A phenylalanine flanked by leucines and arginines sets the character of this site on TtgR, a helix-turn-helix transcriptional regulator from Pseudomonadota: a greasy surface with a charged rim. The binder is a three-helix protein of 75 residues. Nothing here has been assayed, and all structures and effects on binding are a model's predictions.

Target: MDGGFDNVRVLVIAQTLGVTRGSFYWHFNDHADLVSSLIERWRKREVELDRALQLDATEDPKADLEHLLEAALAHAGADLENMRFELALRGLGRRDPVVAKMLVEVDAARMALFEDKFLRLTDDPKTAEELAVLFYLAIVGSYQALSRPTSPPQAKDYLKGIITDYLIRRQVKT

Starting binder: SRLEDLLERFLMLLFIAEEEGLGEAVEEAADEVLEAIKEAKGRPDSAEYIEEALERQIEFLLEALEEHDEEEAAQ

Backbone model:
Amino acid sequence: MDGGFDNVRVLVIAQTLGVTRGSFYWHFNDHADLVSSLIERWRKREVELDRALQLDATEDPKADLEHLLEAALAHAGADLENMRFELALRGLGRRDPVVAKMLVEVDAARMALFEDKFLRLTDDPKTAEELAVLFYLAIVGSYQALSRPTSPPQAKDYLKGIITDYLIRRQVKT
Amino acid sequence: SRLEDLLERFLMLLFIAEEEGLGEAVEEAADEVLEAIKEAKGRPDSAEYIEEALERQIEFLLEALEEHDEEEAAQ
């Protein structure tokens, strides 16, 4: 692939504008450096979001998980752009080992957050781990469904409803 | 800064558009920003000039993505 984003012009733009800022450096020798920098900045934002969600946790475990799901499935404006960017990264990760490793790190952080929240709900580490895995898979699958052409008006609410009902609301402490 | 935020958003949108098969829009947007950088040389308002170009090309890429979405939905 030798057009579009891989174009030398894109690299020149990033190098020129990154250097002129002075206090922020986009240090690029090639396209791979540029992509890695975009991914690293995305990863830092995701870590900060996860930290913020942990700090804002409610006392009600079910409400806390529902709030997390709402944040994860945001589907407008900048949130839609971030969802599309993540999906594009996951596509690239299937053919780029460095990107794949970064995605594994993000997934591990997200999984730890999910397990903690489901542990508060179920009080059983094994069940919490299993629900966290299902929750993660449901969210990633929803990204695929929601990041493509304009979804039907009800798509987000339908997916959120299914995930909430089966994975959150039906669970009880054992 | 504003320039850094616009640059990052612009590069992210170029990446999205490329991965979604809109390479011609990517090339056009990149050409426009590169030309704006060249035109900004020596200008007292060079930062604002480049920021405005980035804003225009961000909007262009968003419109291209929206048109692509509508074409996909029409099938």
């Amino acid at each position: 692939m030798d057009g579009g984003f891989d174009n030398v012009r894109v690299l020149v733009i990033a190098q020129t504008l990154g250097v002129t800022r002075g206090s922020f450096y986009w240090h690029f020798n090639d396209h791979a450096d540029l992509v890695s920098s975009l991914i690293e900045r995305w990863r830092k934002r995701e870590v900060e979001l996860d930290r913020a969600l942990q700090l804002d946790a409610t006392e009600d475990p079910k409400a806390d998980l529902e709030h997390l799901l709402e944040a994860a499935l945001a589907h407008a404006g900048a949130d839609l752009e971030n969802m599309r960017f993540e999906l594009a990264l996951r596509g690239l990760g299937r053919r780029d080992p460095v990107v794949a490793k970064m995605l594994v790190e993000v997934d591990a952080a997200r999984m730890a957050l999910f397990e903690d929240k489901f542990l508060r709900l179920t009080d059983d580490p094994k069940t919490a781990e299993e629900l966290a895995v299902l929750f993660y898979l449901a969210i990633v699958g929803s990204y695929q469904a929601l990041s493509r052409p304009t979804s039907p008006p009800q798509a987000k609410d339908y997916l959120k409803g299914i995930i909430t009902d089966y994975l959150i609301r039906r669970q009880v402490k054992t | 800064s504003r320039l850094e935020d616009l640059l990052e958003r612009f590069l992210m949108l170029l990446f999205i558009a490329e991965e979604e098969g809109l390479g011609e829009a990517v090339e056009e947007a990149a050409d426009e920003v590169l030309e704006a950088i060249k035109e900004a040389k020596g200008r007292p308002d060079s930062a604002e000039y480049i920021e405005e170009a980035l804003e225009r090309q961000i909007e262009f890429l968003l419109e291209a993505l929206e048109e692509h979405d509508e074409e996909e939905a029409a099938q």

Each round makes swaps in the template, the best binder so far.

## Round 1

If the budget covers only variants that improve binding, does S1I with L7M and L13M qualify? It doesn't; predicted binding goes down.

Isoleucine at the binder's N-terminus lacks serine's hydroxyl and loses the hydrogen bond to target Arg21. The helix 1 methionines keep the leucines' partners, target Leu17 and Glu81, but binder Leu11 and Ile50 lose hydrophobic contacts. No single swap can be blamed.

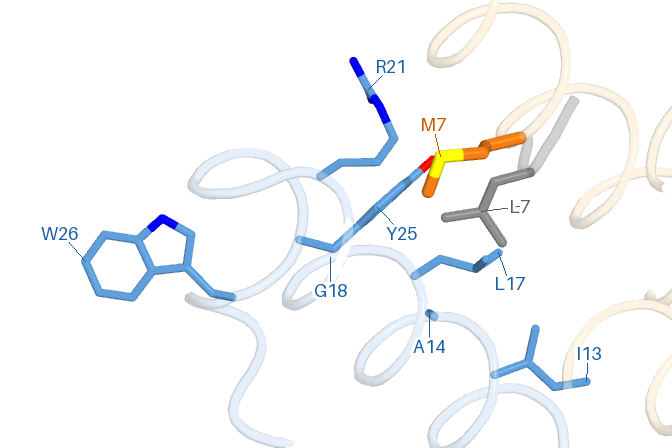
L7M near target Leu17, Tyr25 and Trp26, with the old side chain gray, the new one orange and target residues blue. Only one of the repeated predictions is pictured each time, with dashes for its possible hydrogen bonds; a bond that most other predictions lack is treated as absent in the text.

## Round 2

Does E4K exceed, retain or fall short of the template's binding? It is predicted to retain it.

Reversing this helix 1 charge removes a salt bridge to target Arg21, and the lysine lies against target Trp26 instead. Binder Asp5 gains a bridge to target Arg41, which may compensate. The template stays.

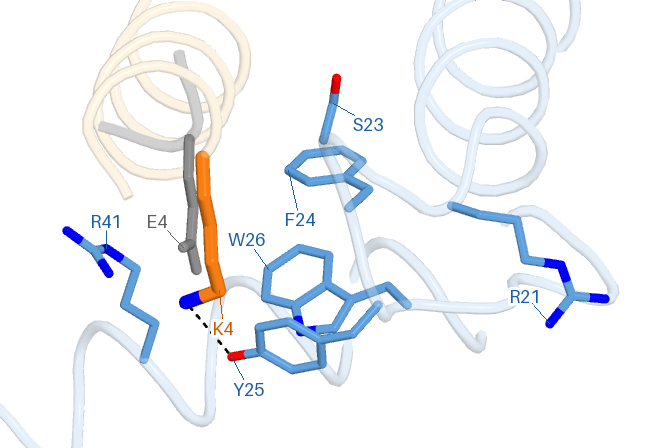
E4K beside target Arg21, Phe24 and Trp26.

## Round 3

With E8A, L13I, F15P and I50L, is binding tighter, looser or the same? Much looser, by prediction.

The model cannot place this binder reliably, so its contacts are unknown. In the template's helix 1, Glu8 pairs with target Arg41 and Arg45, while Phe15 nestles among target Phe5, Phe85 and Leu89. Alanine removes the charge, and proline removes the ring and probably disrupts the helix. Both are likelier causes than the conservative swaps at 13 and, in helix 3, at 50.

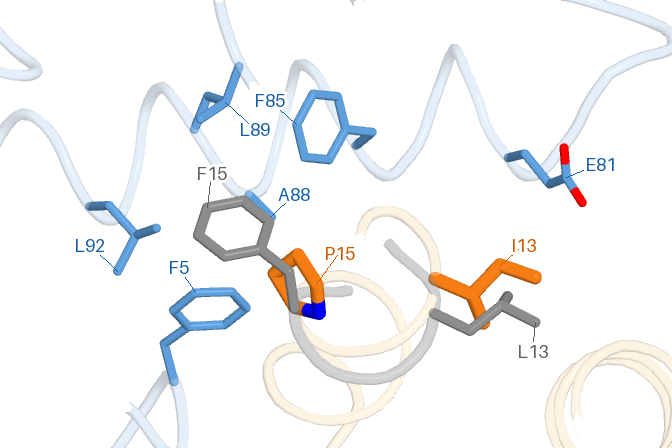
F15P and L13I with target Phe5, Glu81, Phe85 and Leu89.

## Round 4

Does binding rise after E8D? No, it stays about flat in the model.

Though shorter, aspartate still forms salt bridges from helix 1 to target Arg41 and Arg45. Either acid seems to suit this basic patch, and the template keeps Glu8.

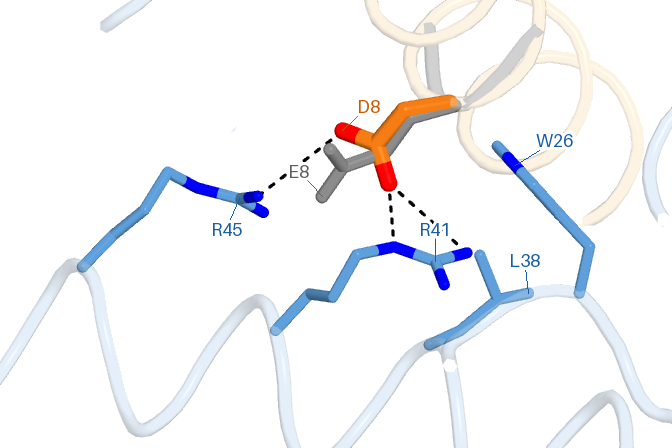
E8D facing target Arg41 and Arg45.

## Round 5

Does L13I earn a place on a budget reserved for better binders? It doesn't; predicted binding is flat.

Isoleucine rests against target Glu81 just as leucine does, and neither can hydrogen-bond to that acid. This helix 1 swap is therefore an unlikely cause of the drop in round 3.

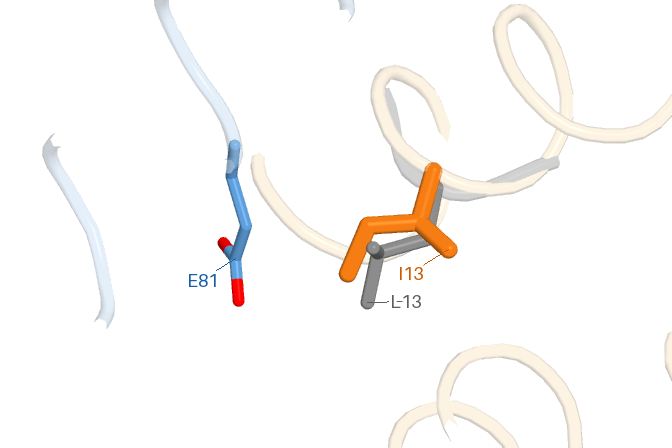
L13I next to target Glu81.

## Round 6

Do L13F, F15W, E27K and D69G together retain, exceed or fall short of the template's binding? They are predicted to fall far short.

The binder shifts on the target. In helix 1, Phe13 turns from target Glu81 to Phe85, while the bulkier Trp15 leaves target Phe5 and Phe85 and reaches Val35, Ile39 and Val99. In helix 2, Lys27 brings a positive charge near target Arg9, and in helix 3, Gly69 gives up the salt bridge to target Arg84. Crowding, repulsion and the missing bridge could all contribute.

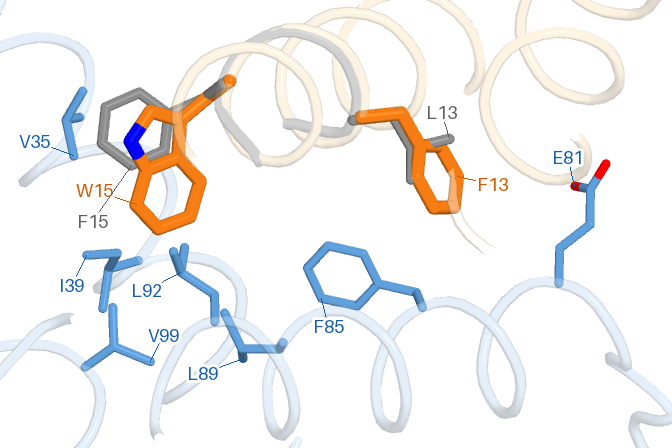
F15W and L13F near target Val35, Phe85 and Leu89, with the old binder laid onto the new pose.

## Round 7

What is the verdict on E8D, D69E and E72P: tighter, looser or the same? Looser, the model says.

Binder Asp8 and Glu69 preserve their salt bridges, but Pro72, late in helix 3, loses the one to target Arg148. Since E8D alone is neutral, suspicion falls on helix 3, especially the proline, which may also distort the backbone.

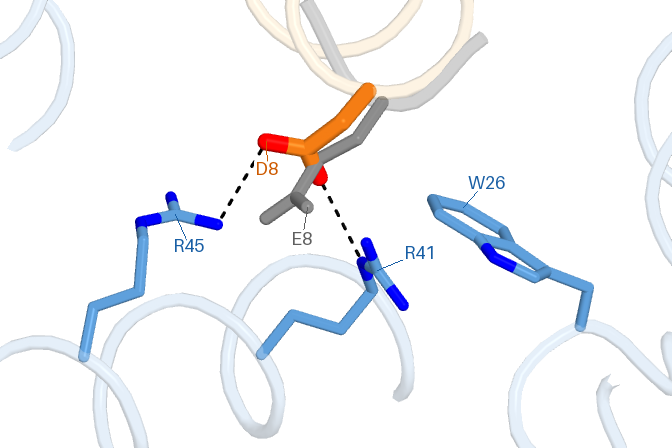
E8D with target Trp26, Arg41 and Arg45.

## Round 8

Does binding rise after E18D? Yes, predicted binding rises, and this becomes the template.

From helix 1, both acids touch target Gly4 and Phe5 and hydrogen-bond to the Phe5 backbone. The shorter, less flexible aspartate may hold that bond more economically. Binder Leu11 also gains contact with target Trp26, and binder Glu4 with target Tyr25.

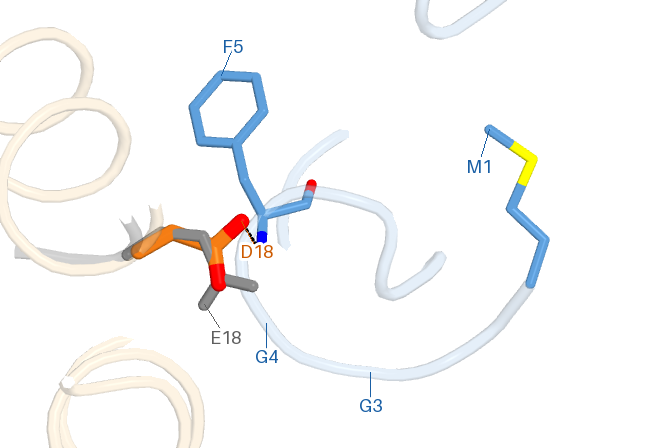
E18D beside target Gly3, Gly4 and Phe5.

## Round 9

With funds only for improvements, does F15I with S46P and L62K qualify? It doesn't; computed binding is about level.

Binder Ile15 keeps target Phe5 and Phe85 and adds Leu38, but no longer reaches Ala88, Leu89 or Leu92. In helix 3, position 46 stays clear of the target and position 62 only grazes target Glu81, before and after. A smaller hydrophobic residue appears tolerable at 15, at least in this company.

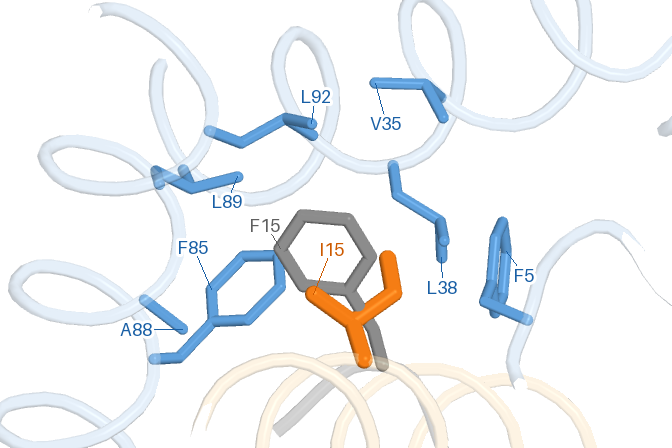
F15I among target Phe5, Leu38, Phe85 and Leu92.

## Round 10

Does L34E retain, exceed or fall short of the template's binding? It retains it, according to the model.

In helix 2, glutamate keeps leucine's contacts with target Arg9 and Ile13 and adds a salt bridge to the arginine. The cost of stripping water from the charges may cancel that gain. The swap is set aside.

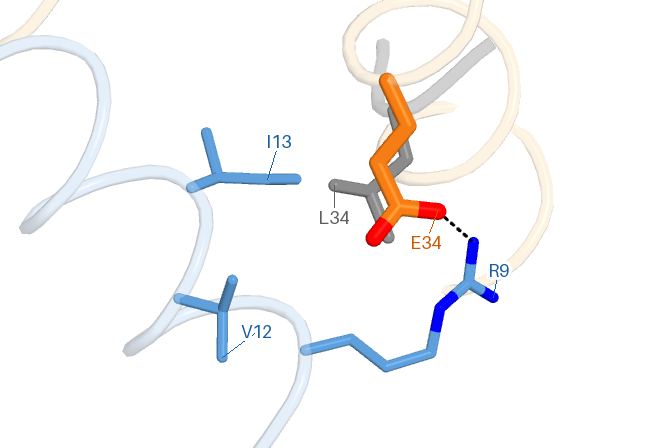
L34E against target Arg9 and Ile13.

## Round 11

Is binding tighter, looser or the same with E4P? The prediction is about the same.

Proline touches target Tyr25, as glutamate does. Position 4 lies in the first turn of helix 1, where proline is generally easy to accommodate. The template is unchanged.

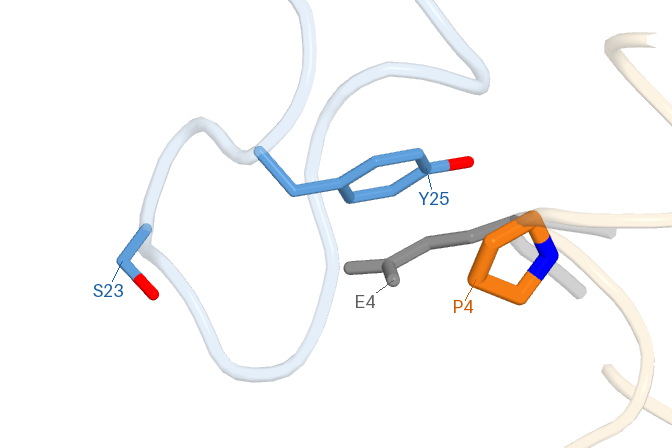
E4P near target Ser23 and Tyr25.

## Round 12

Does binding rise after E4A, F10L, D18E and L65T? No, it is predicted to fall.

In helix 1, Ala4 trades target Tyr25 for Phe24, Leu10 loses the ring's contact with target Ile13, and Glu18 loses the backbone hydrogen bond to target Phe5. In helix 3, the small Thr65 hardly reaches target Arg84. D18E undoes round 8's gain, making it a plausible contributor, though the other swaps may share the cost.

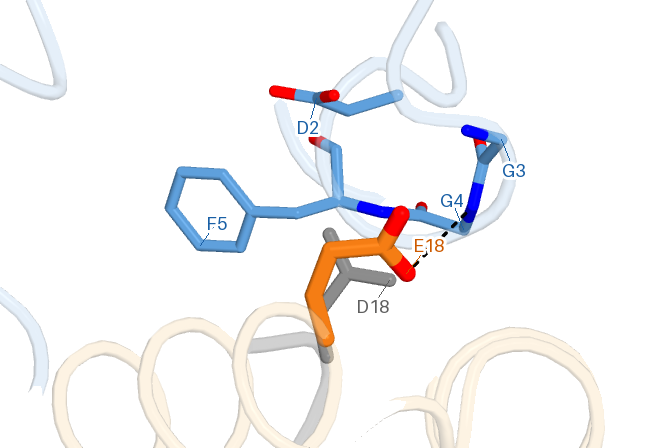
D18E beside target Gly4 and Phe5.

## Round 13

If only stronger binders are worth the budget, does E4P with V33I and L34E qualify? It qualifies; predicted binding goes up, and all three swaps enter the template.

Binder Pro4 touches target Tyr25 and binder Glu34 bridges to target Arg9, as when each is tried alone to no benefit. In helix 2, the larger Ile33 keeps valine's contact with target Ile13, while binder Leu54 newly meets target Leu17. Better hydrophobic packing may help, but V33I is never tested alone, so the credit belongs to the combination.

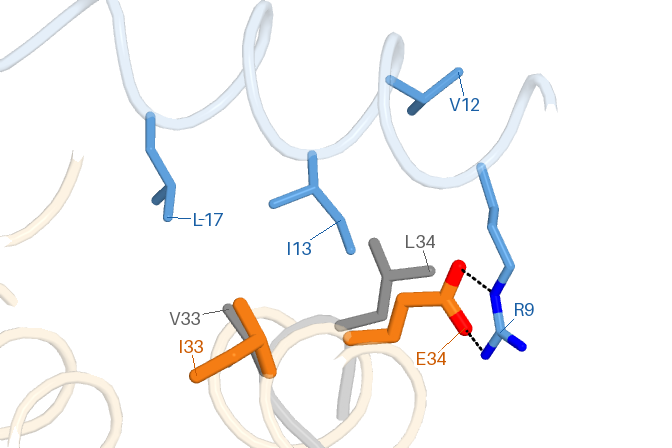
L34E and V33I with target Arg9, Ile13 and Leu17.

## Round 14

Do L7I, E8Q, R9K and L14F retain, exceed or fall short of the template's binding? They fall far short in the prediction.

All sit in helix 1. Ile7 loses target Tyr25, and neutral Gln8 replaces the salt bridges to target Arg41 and Arg45 with a hydrogen bond to Arg41. Lys9 keeps the bridge to target Glu81, while the larger Phe14 leaves target Phe5 for Asn7. Lost charge pairing and poorer fit probably add up.

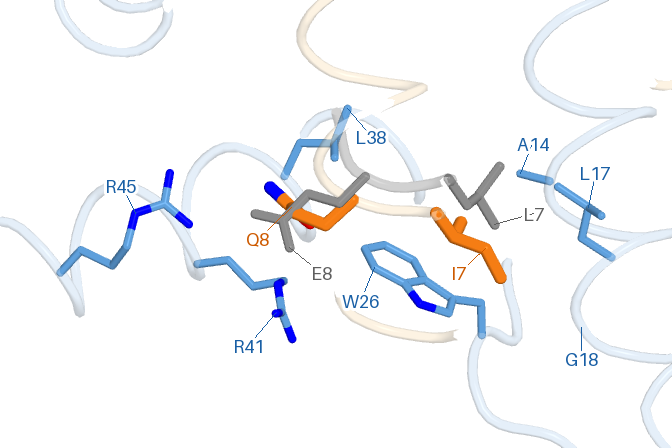
E8Q and L7I near target Leu17, Trp26, Arg41 and Arg45.

## Round 15

What is the verdict on A30V: tighter, looser or the same? Modelled binding is much the same.

In helix 2, valine keeps alanine's contact with target Arg9 and also reaches target Ile13. Binder Glu27 loses its hydrogen bond to the backbone of target Gly4, perhaps offsetting this. Ala30 stays.

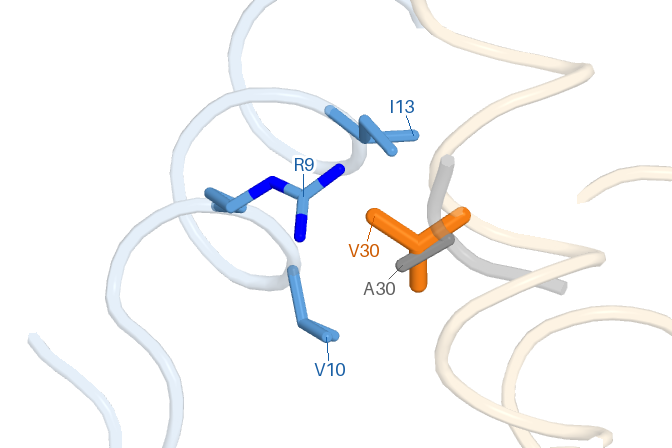
A30V facing target Arg9, Val10 and Ile13.

## Round 16

Does binding rise after L13N, E27S, D31L and D69E? Yes, it is predicted to rise, and this becomes the template.

In helix 1, Asn13 offers target Glu81 a hydrogen bond that leucine cannot. In helix 2, Ser27 bonds to the backbone of target Gly3 rather than Gly4, and both Ser27 and Leu31 give up salt bridges to target Arg9. In helix 3, the longer Glu69 keeps the bridge to target Arg84 and also touches Arg148. The new contacts may outweigh the losses, but no swap is isolated.

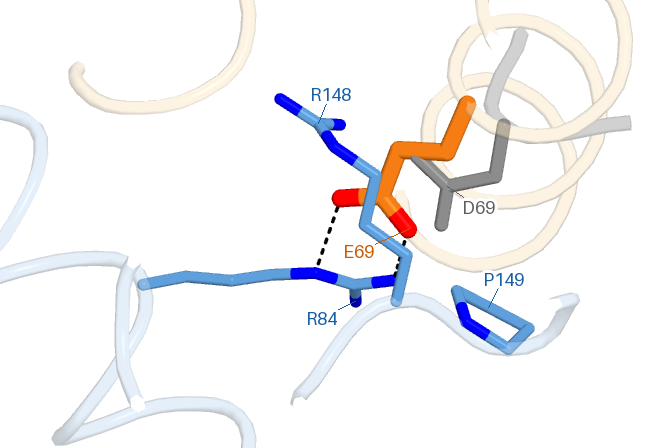
D69E with target Arg84, Arg148 and Pro149.

## What the predictions favor

The best design comes from round 16 and carries E4P, L13N, E18D, E27S, D31L, V33I, L34E and D69E. Its interface is confidently modelled, and it is predicted to bind far better than the starting binder.

Final binder: SRLPDLLERFLMNLFIADEEGLGEAVSEAALEIEEAIKEAKGRPDSAEYIEEALERQIEFLLEALEEHEEEEAAQ

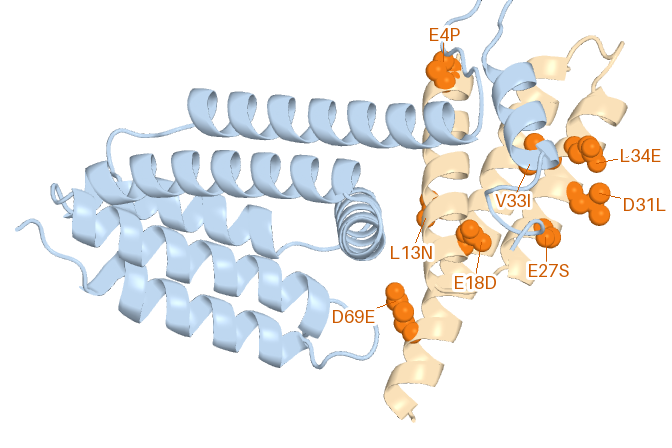
The final complex, with the target pale blue, the binder pale orange and side chains that differ from the start as orange spheres.

The predictions favor a hydrophobic face on binder helix 1, with leucines at 7, 11 and 14 and phenylalanine, or possibly isoleucine, at 15 against target Phe5 and Phe85. Binder Ile33, Ile37, Ile50 and Leu54 cover the patch around target Ile13 and Leu17.

Around the rim, they favor acids at binder positions 8, for target Arg41 and Arg45, at 69, for Arg84, and at 72, for Arg148. Binder Arg9 and Asn13 give target Glu81 polar partners. The best-isolated gain is aspartate over glutamate at binder position 18, beside the target's Phe5 backbone. Extra salt bridges do not necessarily help, as L34E shows.

The changes to avoid, all inferred from combined swaps, are proline at binder position 15 or 72, larger rings at 14 or 15, loss of the acid at 8, and a positive charge facing target Arg9.